The target is the lasso peptide biosynthesis B2 protein from Sphingomonas.

Target sequence: MAWPAGGGQSGRVARRLLSRFAAVTPERRRLLAEAAAALVAAWLLIRVRPFLKTLAFGQPAAGHDDGVAPRHLASAVVSAAGKLPWPMVCFPQGLALQRMLRRRGHDARLHYGIARPGEGPLKAHVWVSLDGETLVGGETAAEFREVARYP

Starting minibinder sequence: MSVKELAKKYLEKYNLPEEDADDSFYFLKFIKDEFEEIAKELGIKNKEEFLKELEKLFGDYAEDVYEIYEEFQ

This is the structural model for those sequences.
């Protein structure tokens, strides 16, 4: 495997990266599509529904467990959120991931916390856990006081 | 005041970027939607009682949260 020495090779590196993304498996593409759909749905519901009704989106009836590891579901949500044309902050991401996990029978919890970073206004943060492990939102969760958990 | 109006007021007050609009909106919806149910379940009848319960949940942030709740009344 040859490593480009630098300079003059940027077009070849970009083409190699694009061909590696194009080689993403159909299963991964399906997960990215599911995640994107859940993100957009969560984003819309949060805007048009009362807060308590939007929480139900993350808590659907369990369906078929396709055997996809929870970490791969979390990765798909984060990756899909980064590809959408507007910023998807933590709450739509948390709802989408919780939904994908709970549809597969995983008992994922959505956590809601608040803090006052610096001298600004109160801010909220959402993170999702499964079996004691934080799958999304964990990097800053310790800075927030948890005020609610669903369920 | 609606959640949308208060969110806009907060963006302007703190000179926040538009990217922060969703975080402000979600937090304000949480306050608006949850607090009426909490007060109802606990039978809270006055400000002092409400602040004591808010302190259990929000600690030192309780008065700030109460002020936000009042904007919706």

Every structure and effect described here comes from computer prediction, not from measurement.

## Candidate 1: binder helices 2 and 4

As far as predicted binding goes, D23N + F72L is beneficial, and this candidate replaces the starting design as the incumbent. N23 rests against target V89 as D23 did, while position 72 has no stable target contact with either residue. Binder Y61 loses its contacts with target R116. A neutral amide may suit the nonpolar valine better than a charge does, but neither replacement is tested alone.

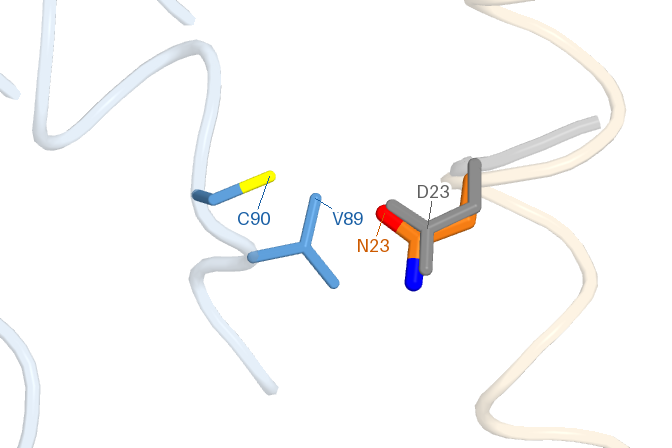
D23N beside target V89 and C90, with the old side chain gray, the new one orange and target residues blue. Throughout, dashed lines are the polar contacts of just the one model drawn; the text goes by what most predictions agree on, which may be fewer bonds.

## Candidate 2: binder helices 2 and 3

Modelled binding improves after D20E + L57I, and both are carried forward. Where D20 only grazed target K123, the longer E20 forms a salt bridge. I57 keeps the backbone hydrogen bond to target R145 and adds nonpolar packing against target V147. Either new contact could account for the gain.

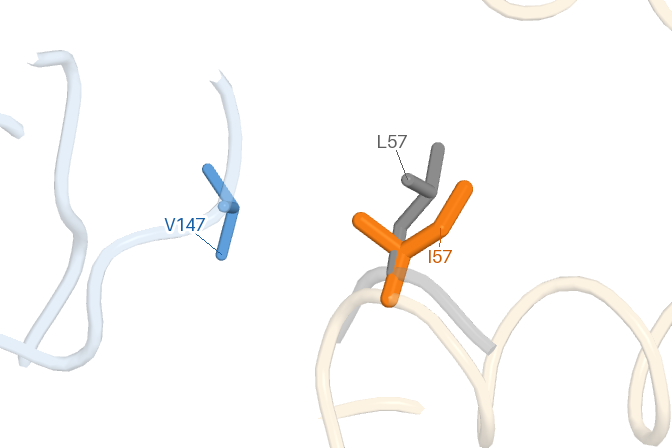
L57I with target V147.

## Candidate 3: binder helix 2

The predicted verdict on D22V + D33Y is an impaired binder, so the incumbent stays. V22 cannot make D22's salt bridge with target R47 and is only loosely in touch with target V89. Y33 still leans on target F51 but lacks D33's hydrogen bond to its backbone. The lost polar interactions probably matter, though their shares are unknown.

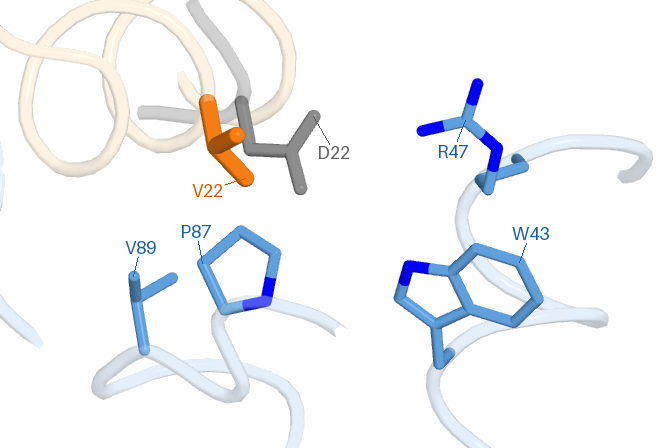
D22V with target W43, R47, P87 and V89.

## Candidate 4: binder helix 2

Carrying F27M, the binder is expected to bind like the incumbent, which is retained. Methionine covers the same target residues as phenylalanine (I114, L122 and A124) and also reaches K123, while binder Y61 regains contact with target R116. This patch seems to accept a sizeable hydrophobic side chain with or without a ring.

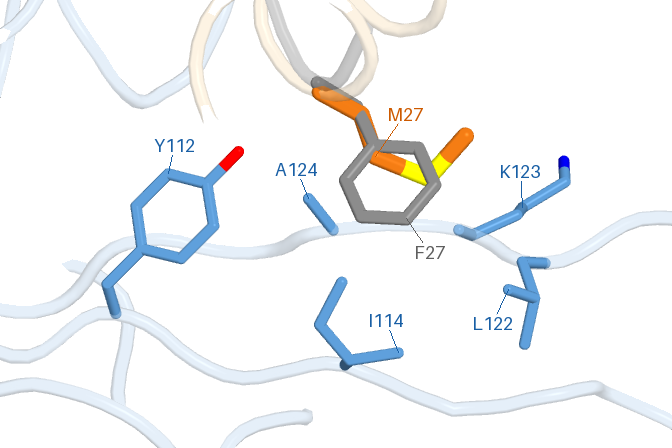
F27M with target Y112, I114, L122, K123 and A124.

## Candidate 5: binder helices 1 and 4

Following Y10D + I68V, the target is predicted to be bound less well than by the incumbent, and the pair is dropped. Y10 lies against target P121, a contact the short, charged D10 does not sustain. Position 68 only brushes target L122 either way. Binder K29 and E34 gain contacts, but binder F30 leaves target V147. Lost nonpolar packing is a plausible cause.

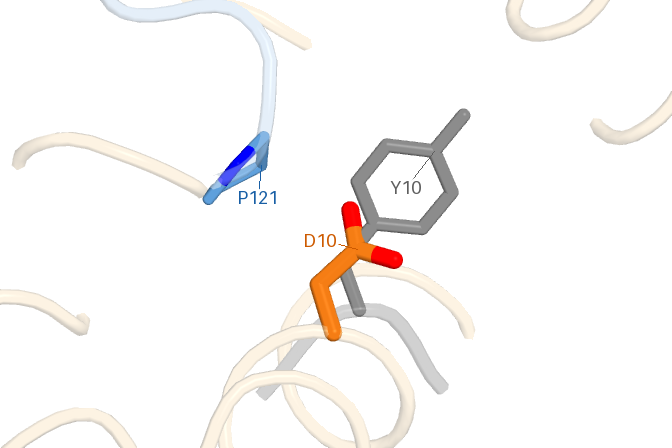
D10 and the original tyrosine of Y10D, with target P121.

## Candidate 6: binder helix 3

The E55Q variant keeps its predicted affinity and is not adopted. Both glutamate and glutamine sit at the fringe of target R145, so removing the charge apparently sacrifices no useful pairing.

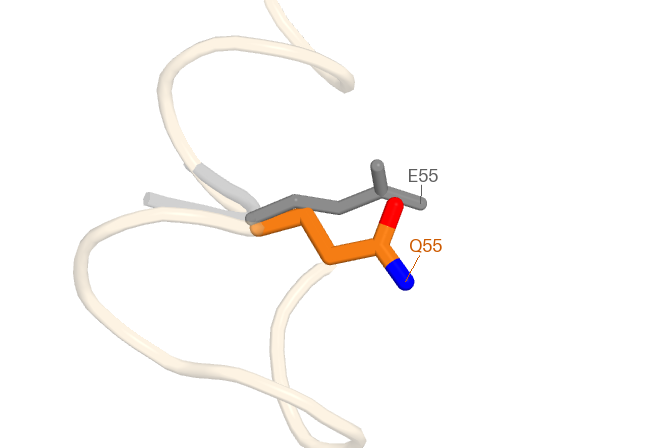
E55Q, with no target residue close enough to draw.

## Candidate 7: binder helices 2 and 4

For computed binding, K29R + I68V is detrimental, and the incumbent stands. R29 keeps the lysine's hydrogen bonds to the backbone of target I46 and R49 but gives up its packing on target P50 and F51. The broader guanidinium group may fit less well. However, V68, still marginal to target L122, appears in both this candidate and candidate 5 and could contribute, perhaps by loosening the binder's own packing.

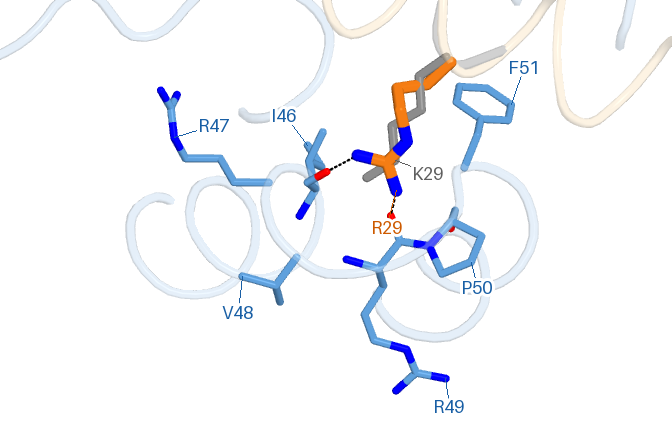
K29R with target I46, R47, R49, P50 and F51.

## Candidate 8: binder helices 1 and 4

Predicted binding deteriorates sharply after Y10F + Y61R, and both are discarded. F10 shifts from target P121 to L122. Y61 spreads over target I114, A115, L122 and R145, whereas R61 keeps I114 and L122 and hydrogen bonds to the backbone of target R116 and G120. Contacts rearrange elsewhere too, with binder F58 losing its backbone bond to target R145. Trading a broad ring for a positive charge among target arginines may be costly, though F10 could share the blame.

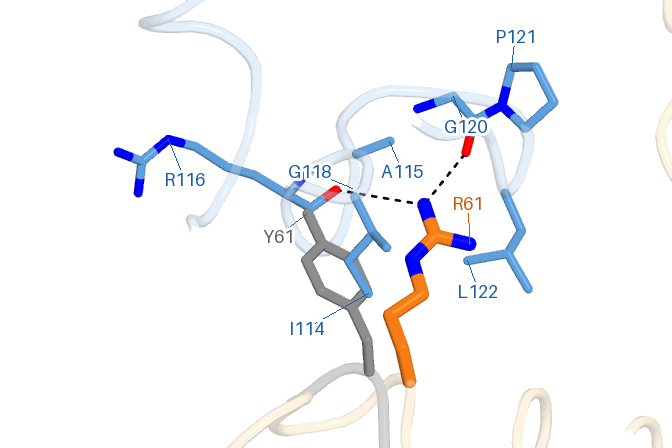
Y61R with target I114, A115, R116, G120 and L122.

## Candidate 9: binder helix 2

The computed verdict on N23A is an equivalent binder, so N23 stays. Alanine hardly reaches target V89, suggesting that the asparagine's packing contributes little. If position 23 helped in candidate 1, shedding the charge is a likelier reason than gaining the amide.

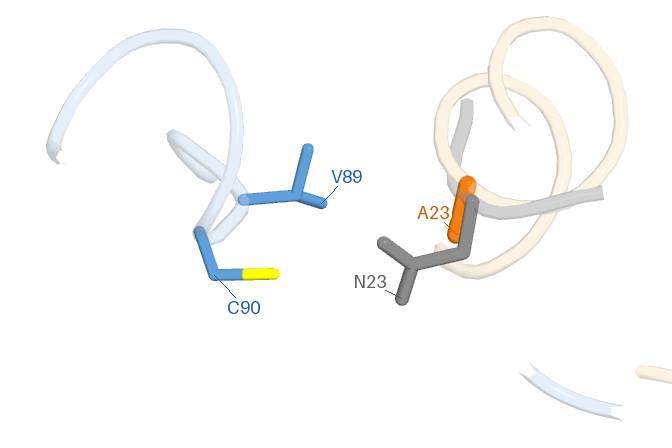
N23A with target V89 and C90.

## Candidate 10: binder helix 2 and the loop after helix 3

With E34R + G59A, the binder is predicted to bind far worse than the incumbent, which remains in place. E34 lies at the edge of target L52 and Y150, and G59 at the edge of target R145. The variant cannot be placed reliably on the target, so its contacts offer no explanation. Arginine may be unwelcome here, or the loop may need a backbone shape that favors glycine.

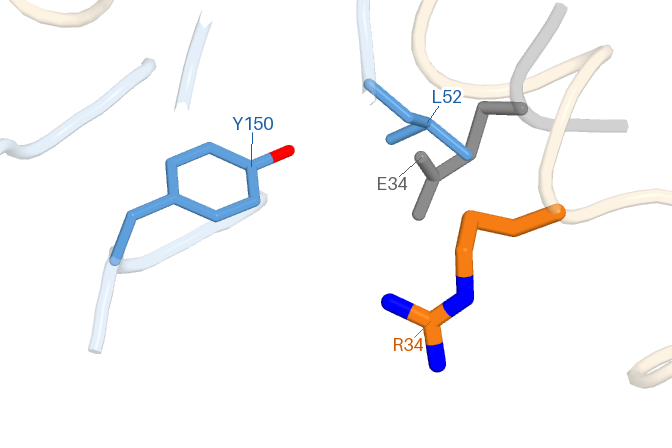
E34R with target L52 and Y150, the variant laid onto the incumbent's pose.

## Candidate 11: binder helices 1 and 3

Following Y14F + E55D, the target is expected to be bound about as well as before, and the incumbent is kept. F14 covers target G120 and P121 just as Y14 does, so the hydroxyl looks dispensable. D55 stays peripheral to target R145. Binder E19 loses contact with target P87 at no evident cost.

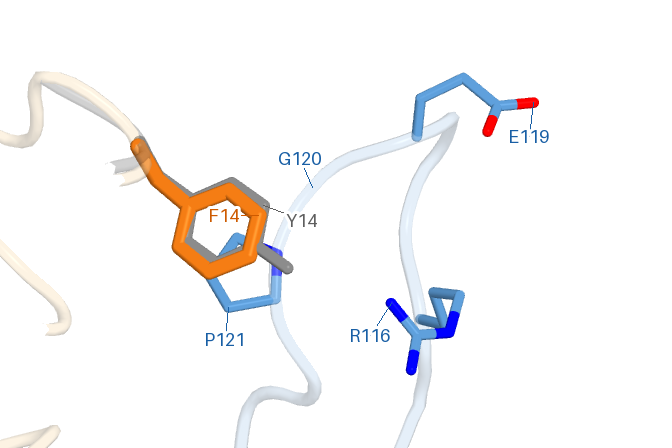
Y14F with target R116, E119, G120 and P121.

## Candidate 12: binder helix 1 and the following loop

The Y14K + L16V variant loses predicted affinity and is set aside. V16 preserves the leucine's contact with target P121. K14 also touches P121, but leaves target G120 and brings a positive charge close to target R116. Repulsion and the missing ring would fit the earlier tolerance of phenylalanine, although V16 and shifts elsewhere, including F58's lost bond to target R145, may contribute.

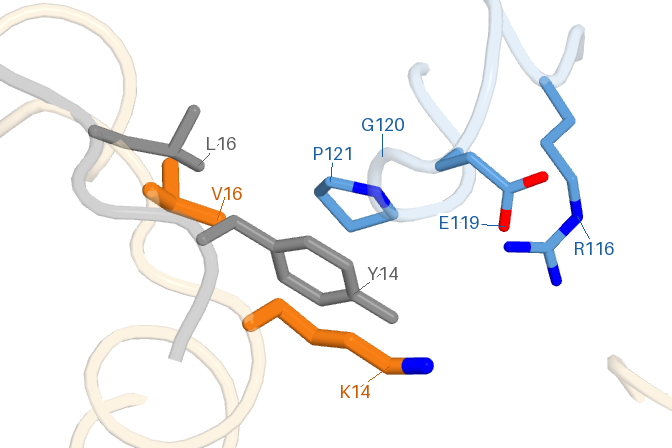
Y14K and L16V with target R116, E119, G120 and P121.

## Candidate 13: binder helix 2

In terms of predicted binding, F35A is beneficial, and this candidate becomes the incumbent. Neither residue makes lasting contact with the target, but nearby binder D33 now nestles against target L52 and hydrogen bonds to its backbone. The effect seems indirect: removing a bulky ring may let the helix settle differently.

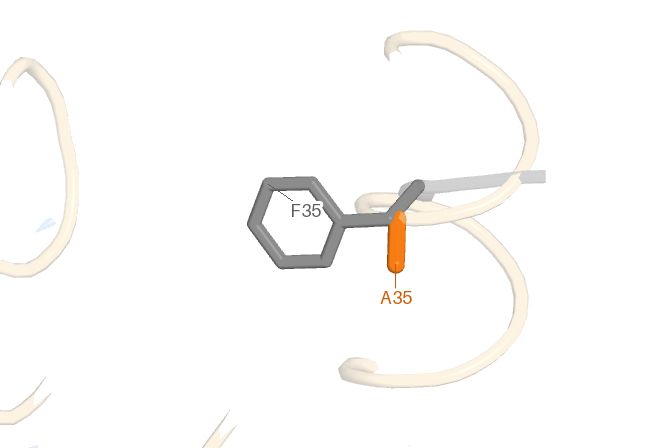
F35A, with no target residue near enough to show.

## Candidate 14: binder helix 2

Computed binding improves after F25L, which is carried forward. F25 lay against target R47, which L25 scarcely touches, and binder K29 loses its packing on target P50. These reduced contacts do not explain the gain.

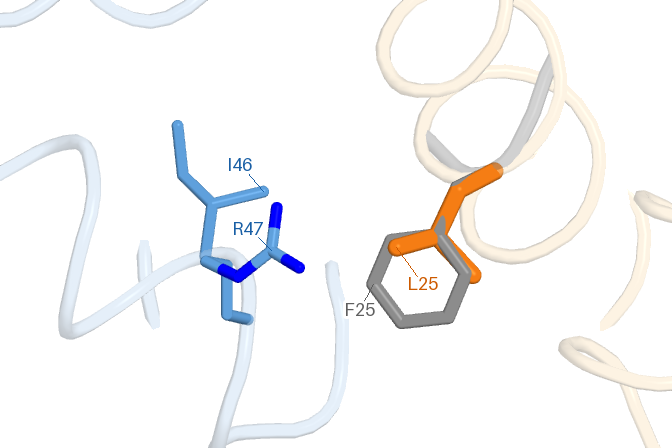
F25L with target I46 and R47.

## Candidate 15: binder helices 1 and 2

The prediction for Y10V + K29Y is an impaired binder, leaving the incumbent unchanged. V10 still meets target P121. Y29, however, loses the lysine's hydrogen bonds to the backbone of target I46 and R49 and only skims target I46 and F51. Binder Y26 gains a hydrogen bond to target R47. Lysine's slender chain and amino group may suit this site best, though neither K29Y nor K29R is tested alone.

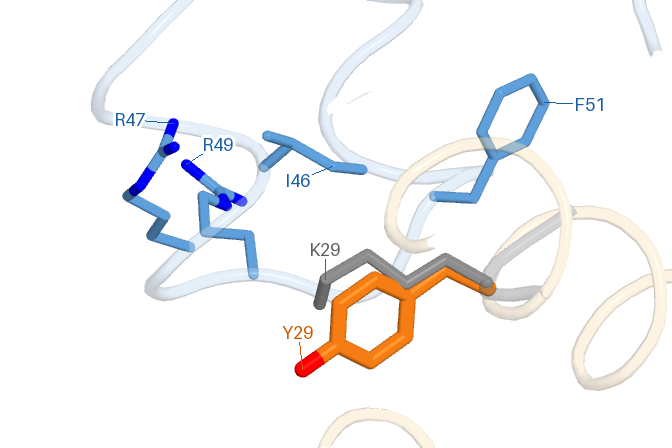
K29Y with target I46, R47, R49 and F51.

## Candidate 16: binder helix 2

Carrying L28H + E34V, the binder is modelled to bind better than the incumbent and takes its place. Position 28 has no stable target contact before or after. V34 gives up the glutamate's hydrogen bond to target Y150, so that bond seems unnecessary. Binder Y10 gains a hydrogen bond to the backbone of target L122, but the contacts do not reveal which replacement helps.

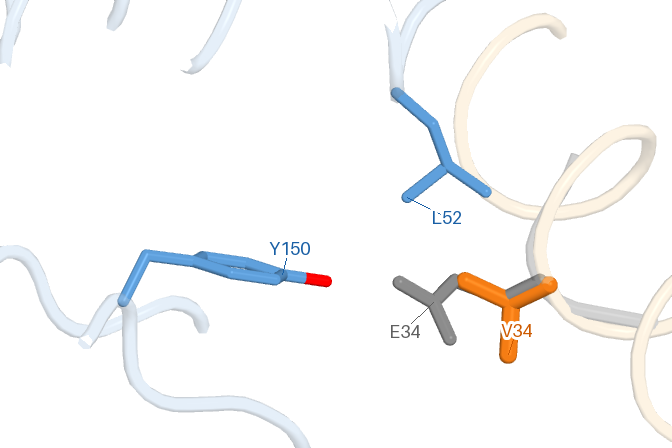
E34V with target L52 and Y150.

## Candidate 17: binder helix 1

Following L11M, the target is predicted to be bound about as well as by the incumbent, so L11 stays. Neither residue holds a target contact, and one hydrophobic side chain apparently stands in for the other.

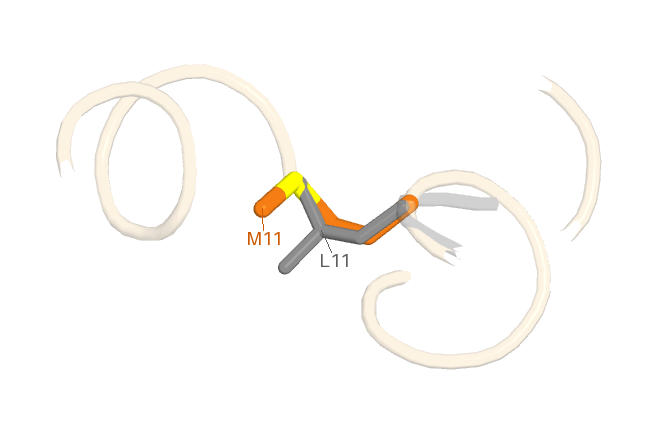
L11M, with no target residue within drawing distance.

## Candidate 18: binder helix 2

The S24V variant keeps its expected affinity and is not taken up. Neither serine nor valine engages the target consistently. Binder E37 picks up a contact with target L52, without a clear benefit.

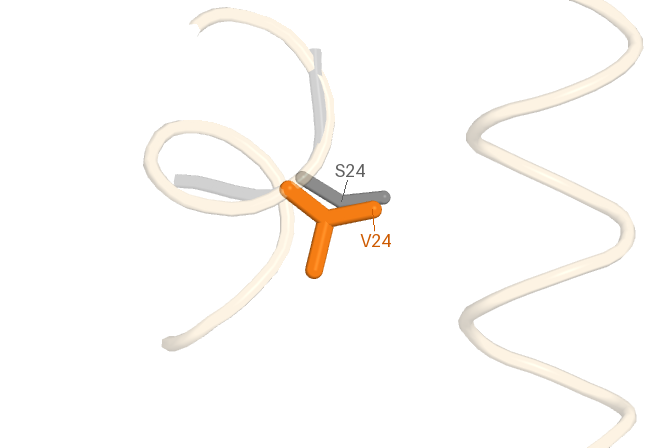
S24V, with no target residue close enough to appear.

## What the predictions favor

The best design comes from candidate 16 and carries D20E + D23N + F25L + L28H + E34V + F35A + L57I + F72L. It is predicted to bind far better than the starting design, with a confidently modelled interface.

Final sequence: MSVKELAKKYLEKYNLPEEEADNSLYFHKFIKDVAEEIAKELGIKNKEEFLKELEKIFGDYAEDVYEIYEELQ

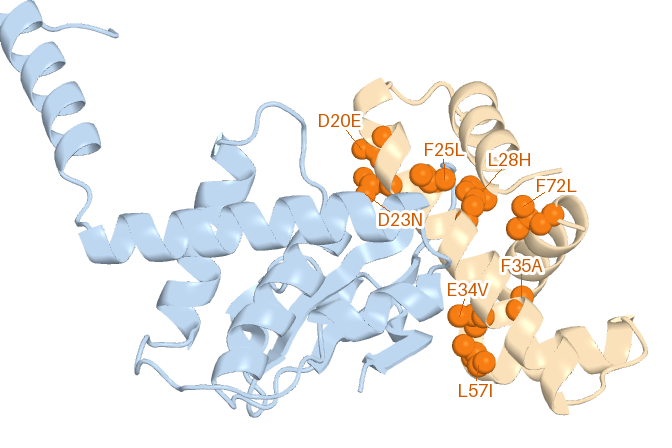
The final complex, with the target pale blue, the binder pale orange and side chains that differ from the start as orange spheres.

The predictions favor broad hydrophobic coverage. Binder Y26 lies on target I46, V89, F91 and P92, and binder F30 on target F51, Y112, V147 and A148, though neither position is varied. Position 27 takes phenylalanine or methionine against target L122 and A124. Binder I57 and F58 cover target V147 and bond through their backbones to target R145, with binder Y61 spanning target I114, A115 and L122. Binder Y10 and an aromatic residue at 14 cover target P121.

Around this surface, the modelled interface uses well-placed polar groups. Binder D22 and D64 pair with target R47 and R116. Binder K29 hydrogen bonds to the backbone of target I46 and R49, and binder D33 to that of target F51 and L52. Binder positions 11, 23, 24 and 55 tolerate modest changes, while smaller side chains are favored at 25 and 35.

The predictions argue against positive charges at binder positions 14 and 61, near target arginines, and against replacing Y10, D22, K29 or D33, shortening I68, or combining E34R with G59A. Each of these warnings rests on paired replacements, so the cost of any single one remains uncertain.